Researcher: The target is 5-hydroxyisourate hydrolase from Hanseniaspora.

Target sequence: MTDYTVSCHILNSNKGLPLSDISCELYLITDKNNIKIAQQKTNKDGRVPKESWEFVEDHKITHTNTYMIRFQIKSSYYDLINEDTLYPYIDIPFIIKNSTVHHYHIPLLLNNFGYTTYRGS

Starting nanobody, numbered sequentially along the chain: EVQLVESGGGLVQTGDSLRLSCAASGSLSGLVWMAWFRQAPGKQRELVARVWSGGSTEYADFAKVRFTISRDTAKQTVYLQMSSLRPEDTAVYYCAVYQDDRMYWGQGTQVTVSS

Here is the predicted structure of the unmutated complex.
């Protein structure tokens, strides 16, 4: 069985500032519900490295599934700096296929008007 | 690894123009955007202008009319043309590259605008 891994990164792109201590939650999306399978906070570089996730029970990341990262940016960042945000959190779903690609990096770039995400490395 | 070298800063008078340049060494194959930030004494660093790898540009409100960002892809160089400079534009100007999910910063170039 080949391991699949996920990482993420958060940047305040208007300040050029990686955001540390942001709570991130990893979910498995099913037809009926979203199942939280892991959680972690970003480190000093604004990242959750693939090995750092605290998995719930014996959950693991497998192919042919849809996952989602919930970034708790309001409670972890904007509330702490006393700034308004439109977003109570930001959810980024993504598909893991059965392929030679085993690592998925999900960047979140915050700006004053919105956010950008893309397939990272 | 990307290294950035800024040039073009200096002491000028109110109303003058300056052109800042930033040359990037190393590969930019994973480039997302290049940008200029500035930091005035006692203030937080702030975005001045950004150019995305696809060519789209963004400007801070204070820069929209007076500053122009441009990029020479072949030379891996980004420019900031600053016109009608004011004393409040006095700051260290930093070149930045966001590539492969990482920020890279130059050392900064001082711009001082006298009254």
């Amino acid at each position: 069985m080949t391991d699949y891994t996920v990482s993420c990164h958060i940047l305040n792109s208007n300040k050029g500032l990686p955001l540390s201590d942001i709570s991130c939650e990893l979910y498995l999306i099913t037809d009926k519900n979203n199942i939280k399978i892991a959680q972690q906070k970003t480190n000093k570089d604004g990242r959750v490295p693939k090995e750092s996730w605290e998995f719930v029970e014996d959950h693991k990341i497998t192919h042919t599934n849809t996952y989602m990262i919930r970034f708790q940016i309001k409670s972890s960042y904007y509330d702490l700096i006393n700034e308004d945000t439109l977003y109570p959190y930001i959810d980024i779903p993504f598909i893991i296929k059965n392929s030679t690609v085993h690592h998925y990096h999900i960047p979140l770039l915050l700006n004053n008007f919105g956010y950008t995400t893309y397939r990272g490395s | 690894e990307v290294q950035l070298v800024e040039s073009g800063g200096g002491l000028v008078q109110t109303g003058d123009s300056l052109r800042l340049s930033c040359a990037a060494s190393g590969s930019l194959s994973g480039l997302v955007w290049m940008a200029w930030f500035r930091q005035a004494p006692g203030k937080q660093r702030e975005l001045v202008a950004r150019v995305w790898s696809g060519g789209s540009t963004e400007y801070a409100d204070f820069a929209k009319v007076r500053f122009t960002i441009s990029r020479d892809t072949a030379k891996q160089t980004v420019y900031l043309q600053m016109s009608s400079l004011r004393p409040e534009d006095t700051a260290v100007y930093y070149c930045a590259v966001y590539q492969d999910d990482r920020m890279y910063w130059g050392q900064g170039t001082q711009v001082t605008v006298s009254s």

Modeller: Every structure and effect on binding here is computed, and none has been measured.

Researcher: What's the verdict on Y98L+M103G in the binder?

Modeller: Unfavourable, with far weaker predicted binding. In CDR3, Tyr98 rests against the target's His9, Leu11, Leu109 and Tyr118 and hydrogen-bonds to the last, while Met103 also covers Leu11. The variant has no reliable pose. Smaller side chains probably leave this largely hydrophobic patch uncovered, though either change could be responsible.

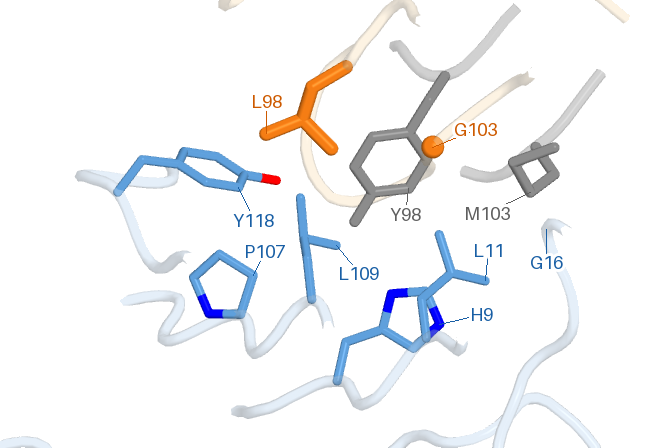
Y98L+M103G by target His9, Leu11, Leu109 and Tyr118, with old side chains gray, new ones orange and target residues blue. Dashes in these pictures mark polar contacts in a single prediction; the text follows the consensus of the predictions, so the two can differ.

Researcher: What is the net effect of D101S?

Modeller: A large predicted loss. The binder's Asp101, also in CDR3, lies against the target's His105 and hydrogen-bonds to Tyr118 and the backbone of Ser121, while its own backbone bonds to Arg47. Serine yields no dependable pose, perhaps because it is uncharged and too short to bridge these partners.

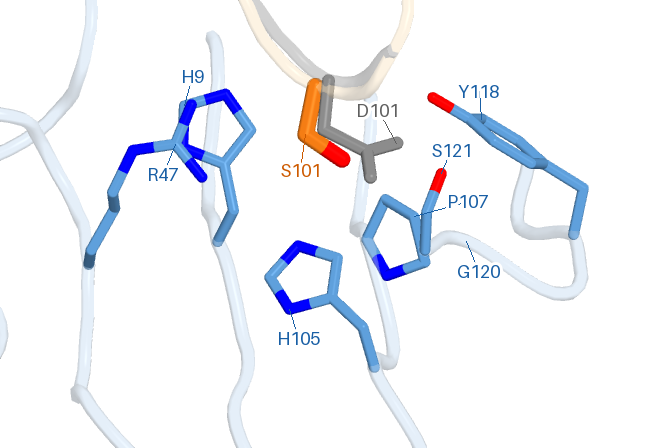
D101S overlaid on the earlier pose, near target Arg47, His105, Tyr118 and Ser121.

Researcher: Is D101T worth it?

Modeller: Probably not; binding is predicted to fall sharply, again without a credible pose. Threonine adds a methyl group to serine, but its lone hydroxyl seems no substitute for a carboxylate that reaches both Tyr118 and Ser121 on the target.

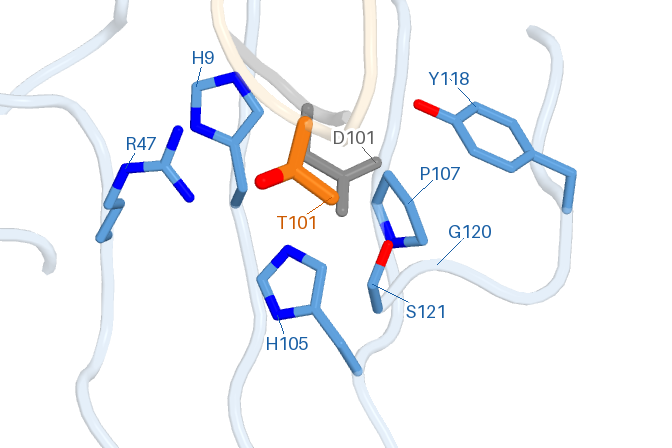
D101T overlaid on the earlier pose, near target Arg47, His105, Tyr118 and Ser121.

Researcher: Does D100Y bind more tightly than the working design?

Modeller: No, about as tightly in the prediction. The binder's Asp100 only grazes the target's Ser121, whereas tyrosine settles against it. Binder Asp101 gains contacts with target His105 and Pro107, and binder Arg102 forms a salt bridge with Asp45. But Tyr98 lets go of target Tyr118, and Asp101 loses its Ser121 bond. These shifts appear to cancel, so the starting sequence stays.

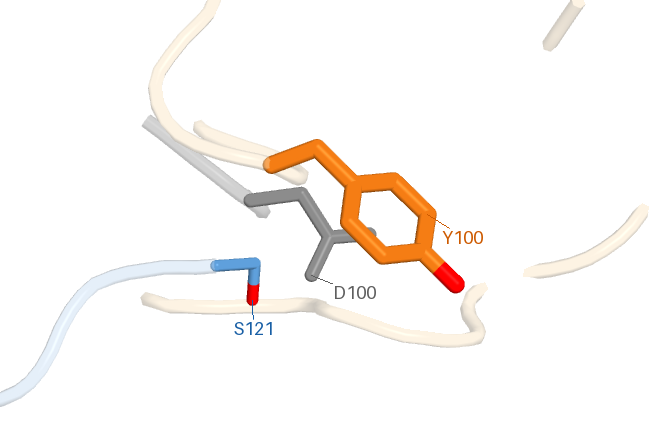
D100Y beside target Ser121.

Researcher: Does W33F+D101E impair binding?

Modeller: No, it improves predicted binding and becomes the working design. In CDR1, Trp33 hardly reaches the target's Leu11 and Leu109, while the smaller phenylalanine fits against Leu11. Glu101, one carbon longer than aspartate, keeps the bonds to target Arg47 and Tyr118 and the His105 contact, trading the Ser121 bond for packing on His9 and Tyr118.

Elsewhere, the binder's Arg50, Trp52 and Met103 gain contacts with Ser13, Leu109 and Gly16 respectively, although Tyr98 loses Tyr118. A closer overall fit may explain the gain, but neither change can take the credit alone.

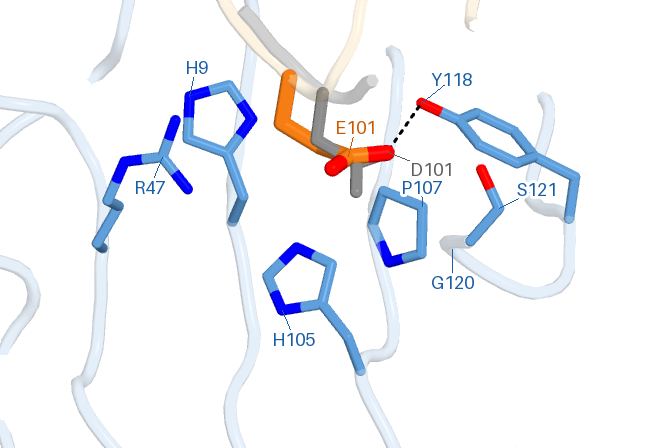
D101E among target His9, Arg47, His105, Tyr118 and Ser121.

Researcher: Would F33W+E101G strengthen the grip?

Modeller: No, the modelled grip is much weaker, with no trustworthy pose. The change removes the phenylalanine on target Leu11 and the glutamate among His9, His105 and Tyr118. Since it amounts to the starting sequence with glycine at 101, the missing side chain there is the likely reason the pose fails.

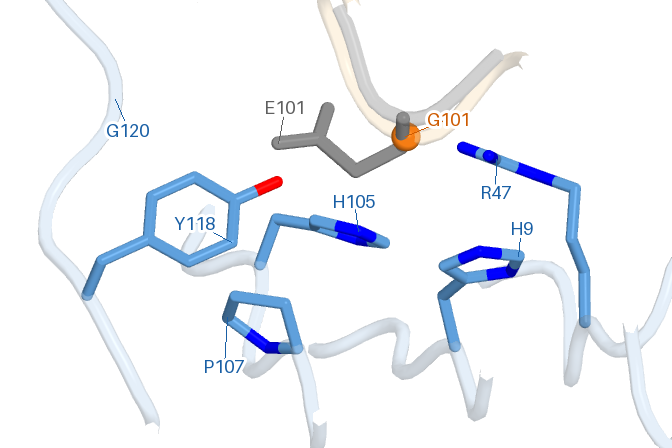
E101G by target His9, Arg47, His105 and Tyr118.

Researcher: What's the verdict on S53A?

Modeller: Neutral, with predicted binding essentially unchanged. Neither serine nor alanine at this CDR2 position makes lasting contact with the target, so the hydroxyl seems dispensable. The binder's Asp100 picks up a backbone hydrogen bond to target Arg47 without evident benefit, and Ser53 stays.

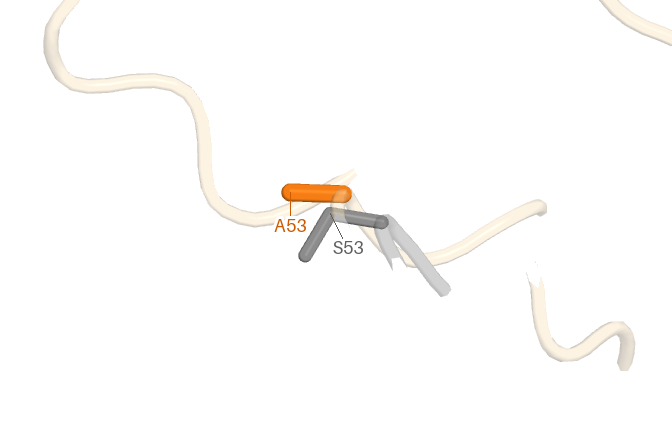
S53A, with no target residue close enough to draw.

Researcher: What does R50Y+E58Q do to binding overall?

Modeller: It gives a net predicted loss. In CDR2, Arg50 hydrogen-bonds to the target's Ser13, including its backbone, and to Asn111. Tyrosine merely brushes both, and Gln58 gives up the faint contact Glu58 has with Asn111. The lost arginine bonds are the likelier cause, since a rigid ring cannot offer the same spread of donors, but the two changes aren't separated here.

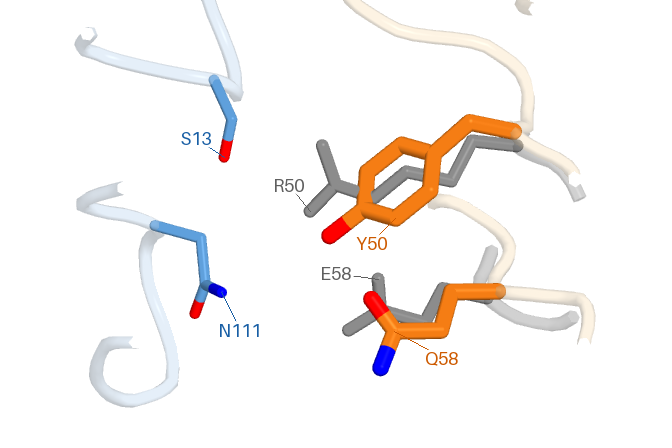
R50Y+E58Q near target Ser13 and Asn111.

Researcher: I'm thinking about W52V+E101P. Is it worth it?

Modeller: Probably not; weaker binding is expected. The CDR2 residue Trp52 spans the target's Leu109 and Thr116, and valine holds neither. Pro101 touches target His9 and Arg47 but loses the glutamate's hydrogen bonds, and binder Met103 leaves Leu11 and Gly16. The binder's Asp100 steps in to bond with His105 and Tyr118, which may cushion the loss and suggests that this site welcomes a carboxylate.

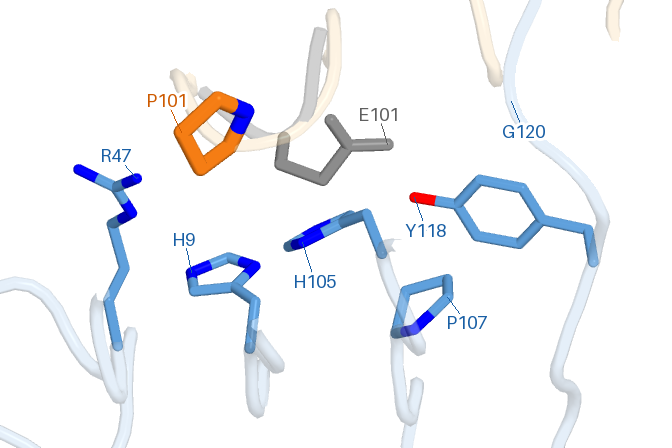
E101P by target His9, Arg47, His105 and Tyr118.

Researcher: Does the W52R+Y98G variant hold the target more tightly?

Modeller: No, far less tightly by prediction, and its pose is uncertain. Trp52 covers the target's Leu109 and Thr116, while Tyr98 bonds to His9 and packs against His9, Leu11 and Leu109. Swapping both rings for a charged chain and a glycine plausibly strips the cover from those leucines. Both variants lacking Tyr98 lose their pose, though each carries a second change.

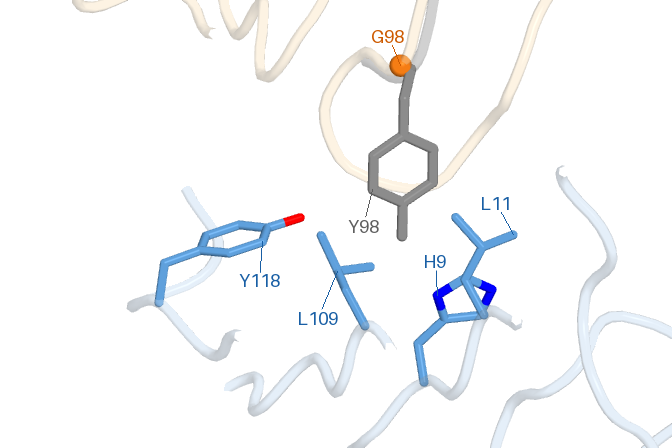
Y98G overlaid on the earlier pose, near target His9, Leu11, Leu109 and Tyr118.

Researcher: Does R50H+E58S harm binding?

Modeller: Yes, predicted binding is badly impaired. His50 touches the target's Ser13 and keeps the bond to its backbone, but lacks arginine's further bonds to Ser13 and Asn111. Ser58 makes no stable contact. The binder's framework Gln44 also loses its bond to target Lys15, and Trp52 slips off Thr116. Histidine's shorter reach may matter, although these contacts don't fully explain so large a drop.

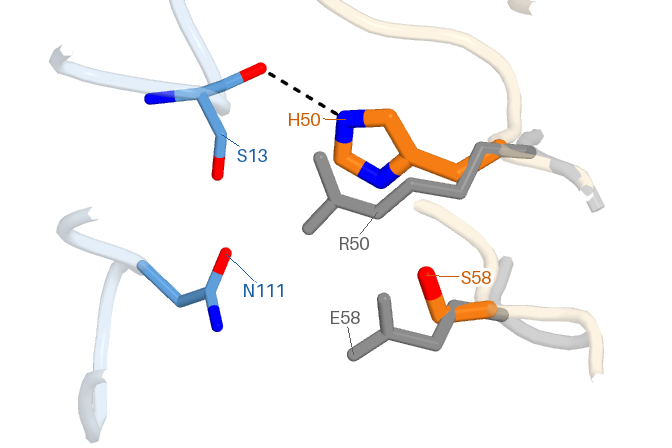
R50H+E58S near target Ser13 and Asn111.

Researcher: Would E101K tighten the binder's hold?

Modeller: No, it greatly weakens the computed hold. Lysine retains the backbone bond to the target's Arg47 and the His105 contact, but loses the packing on His9 and Tyr118 and the Tyr118 hydrogen bond. Binder Tyr98 regains Tyr118, which doesn't compensate. A positive amine cannot accept hydrogen bonds as a carboxylate does, and it is probably unwelcome near Arg47.

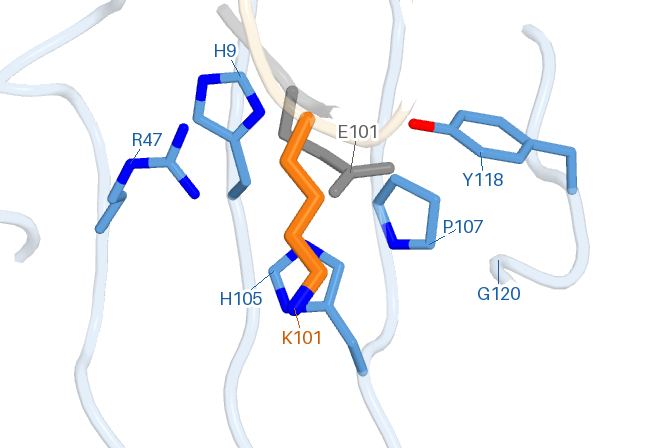
E101K among target His9, Arg47, His105 and Tyr118.

Researcher: And the verdict on R50F?

Modeller: Unfavourable, with weaker binding predicted. The phenyl ring has no hydrogen-bonding groups and makes no persistent contact where arginine engages the target's Ser13 and Asn111. Binder Gln44 loses its Lys15 bond too. This single change shows that Arg50 matters in its own right, presumably as a long donor reaching a polar loop.

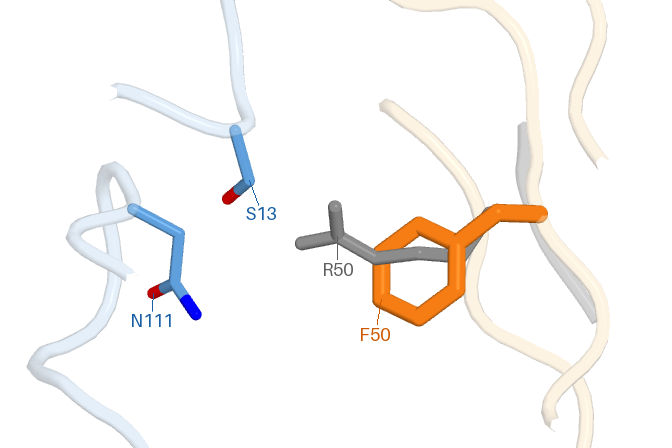
R50F near target Ser13 and Asn111.

Researcher: What is the net effect of R50H+E101Y?

Modeller: A loss in modelled binding. His50 leans on the target's Ser13 without any of arginine's hydrogen bonds. Tyr101 fits against His9, His105, Pro107 and Tyr118 and keeps the backbone bond to Arg47, exchanging the Tyr118 bond for one to the backbone of Gly120. Binder Tyr98 shifts its packing from His9 to Tyr118, while Trp52 and Met103 each lose a contact. There is apparently room for a ring at 101, but its own effect can't be separated from the loss of Arg50.

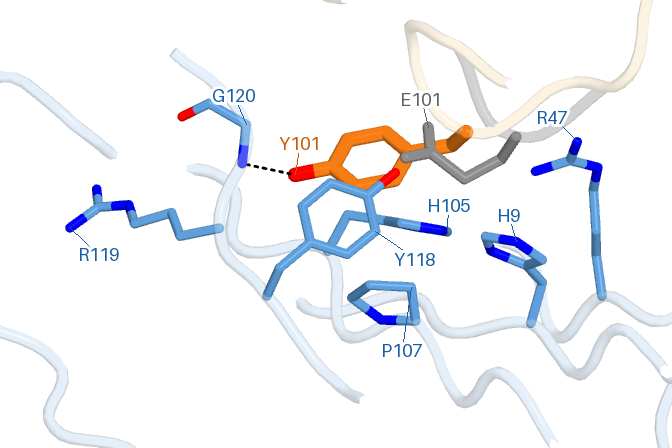
E101Y among target His9, His105, Pro107, Tyr118 and Gly120.

Researcher: Is V32I worth making?

Modeller: Not for binding; no real change is expected. Valine and isoleucine at this CDR1 position both sit against the target's Tyr118. The extra carbon finds no new partner, so either branched hydrophobic side chain seems adequate, and Val32 stays.

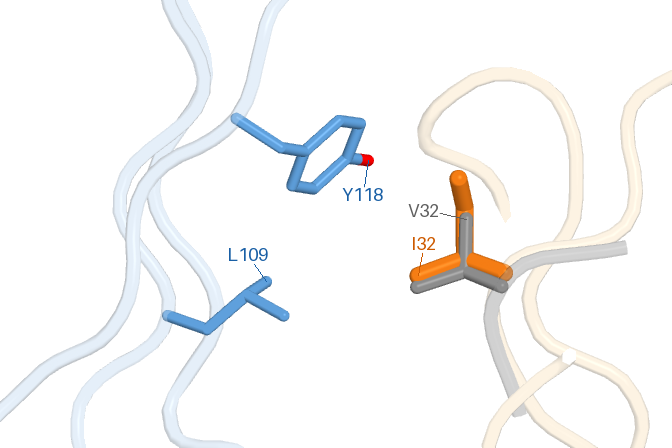
V32I beside target Leu109 and Tyr118.

Researcher: Does V32W+E101Q bind more tightly than the working design?

Modeller: No, it is predicted to bind much less tightly, and no convincing pose emerges. The binder's Val32 and Glu101 both touch the target's Tyr118. Tryptophan may crowd that ring, while glutamine keeps glutamate's length but drops its charge. Either or both could upset the fit.

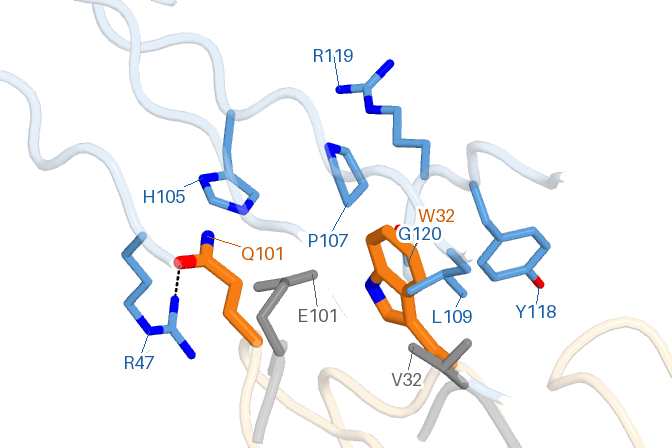
V32W+E101Q around target Arg47, His105, Leu109 and Tyr118.

Researcher: Does E58H impair binding?

Modeller: No, predicted binding is left about intact. The binder's Glu58 scarcely meets the target's Asn111, and histidine makes no consistent contact. Binder Trp52 loses Thr116 at no apparent cost. Glu58 stays, but its position looks peripheral, which points further toward Arg50 in the earlier paired losses.

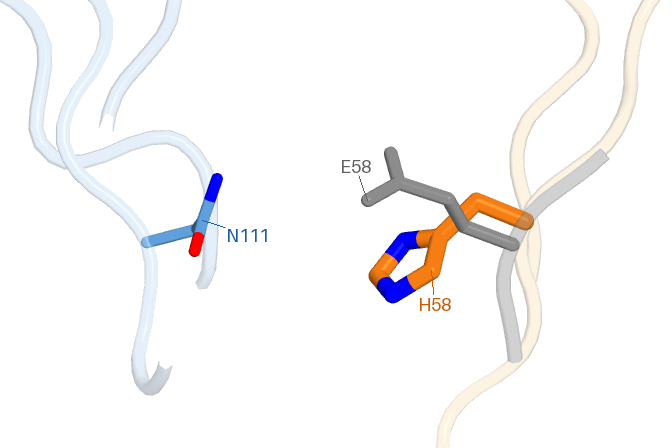
E58H near target Asn111.

Researcher: Would D100N+E101D strengthen the grip?

Modeller: No, computed binding stays roughly where it is, so the change isn't kept. Asn100, like the aspartate it replaces, only skims the target's Ser121. Asp101 gives up the packing on His9 and Tyr118 but keeps the His105 contact and the bonds to Arg47 and Tyr118, and it recovers the bond to Ser121's backbone. Either acid seems to serve, another reason not to credit glutamate alone for the earlier gain.

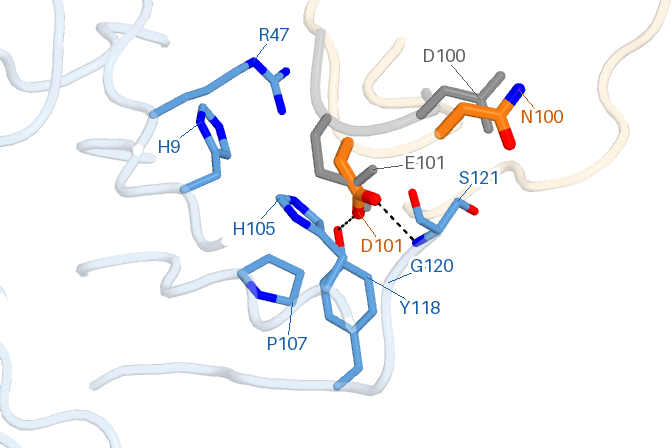
D100N+E101D near target Arg47, His105, Tyr118 and Ser121.

Researcher: What's the verdict on D100R?

Modeller: Favourable: predicted binding improves, and this becomes the working design. Arginine, like aspartate, makes only glancing contact with the target's Arg47 and Ser121. The differences lie with its neighbours: binder Glu101 gains a bond to Ser121's backbone and Arg102 packs against Arg47, while Glu101 loses His9 and Trp52 loses Thr116. The change may help position CDR3, but the new arginine's own contacts don't explain the gain.

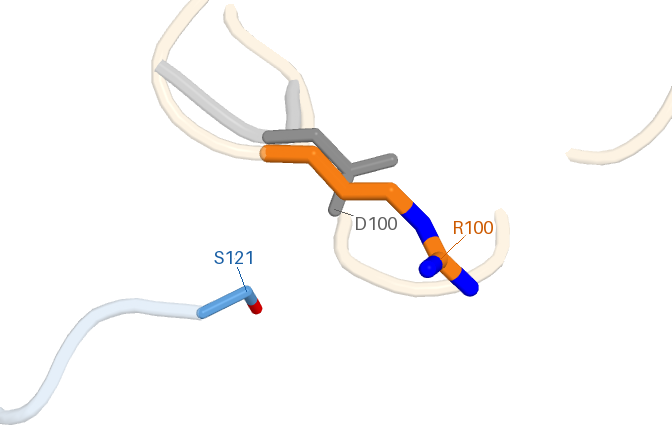
D100R beside target Ser121.

Researcher: Which design is best overall?

Modeller: The one carrying W33F+D100R+D101E. It is predicted to bind far better than the start, with moderate confidence in its interface.

Final sequence: EVQLVESGGGLVQTGDSLRLSCAASGSLSGLVFMAWFRQAPGKQRELVARVWSGGSTEYADFAKVRFTISRDTAKQTVYLQMSSLRPEDTAVYYCAVYQRERMYWGQGTQVTVSS

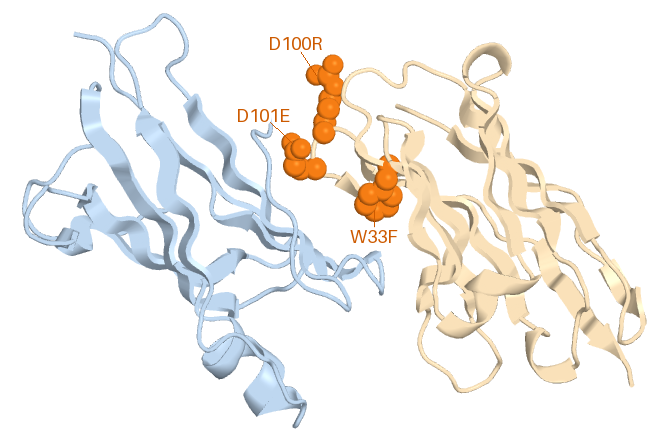
The whole final complex, with the target pale blue, the binder pale orange and side chains that differ from the start as orange spheres.

Researcher: What does this target want from a binder?

Modeller: The predictions favour an acid at binder position 101, reaching the target's His105, Tyr118 and Ser121 while its backbone bonds to Arg47. They favour arginine at 50 to donate hydrogen bonds to the target's Ser13. Between these polar sites, they favour hydrophobic cover for Leu11 and Leu109, supplied by the binder's Phe33, Trp52, Tyr98 and Met103, although these positions are only varied in pairs of changes. Valine or isoleucine at 32 suits target Tyr118. The framework residues Phe37, Gln44, Leu47 and Trp105 hold the target's stretch from Asn14 to Gly16, but their alternatives are unexplored.

Binder positions 53 and 58 appear tolerant, as does 100, where arginine does best of those tried. The predictions argue against serine, threonine, glycine or lysine at 101 and rings at 50. Less certainly, they argue against shrinking Trp52 or Tyr98 and against a bulky residue at 32.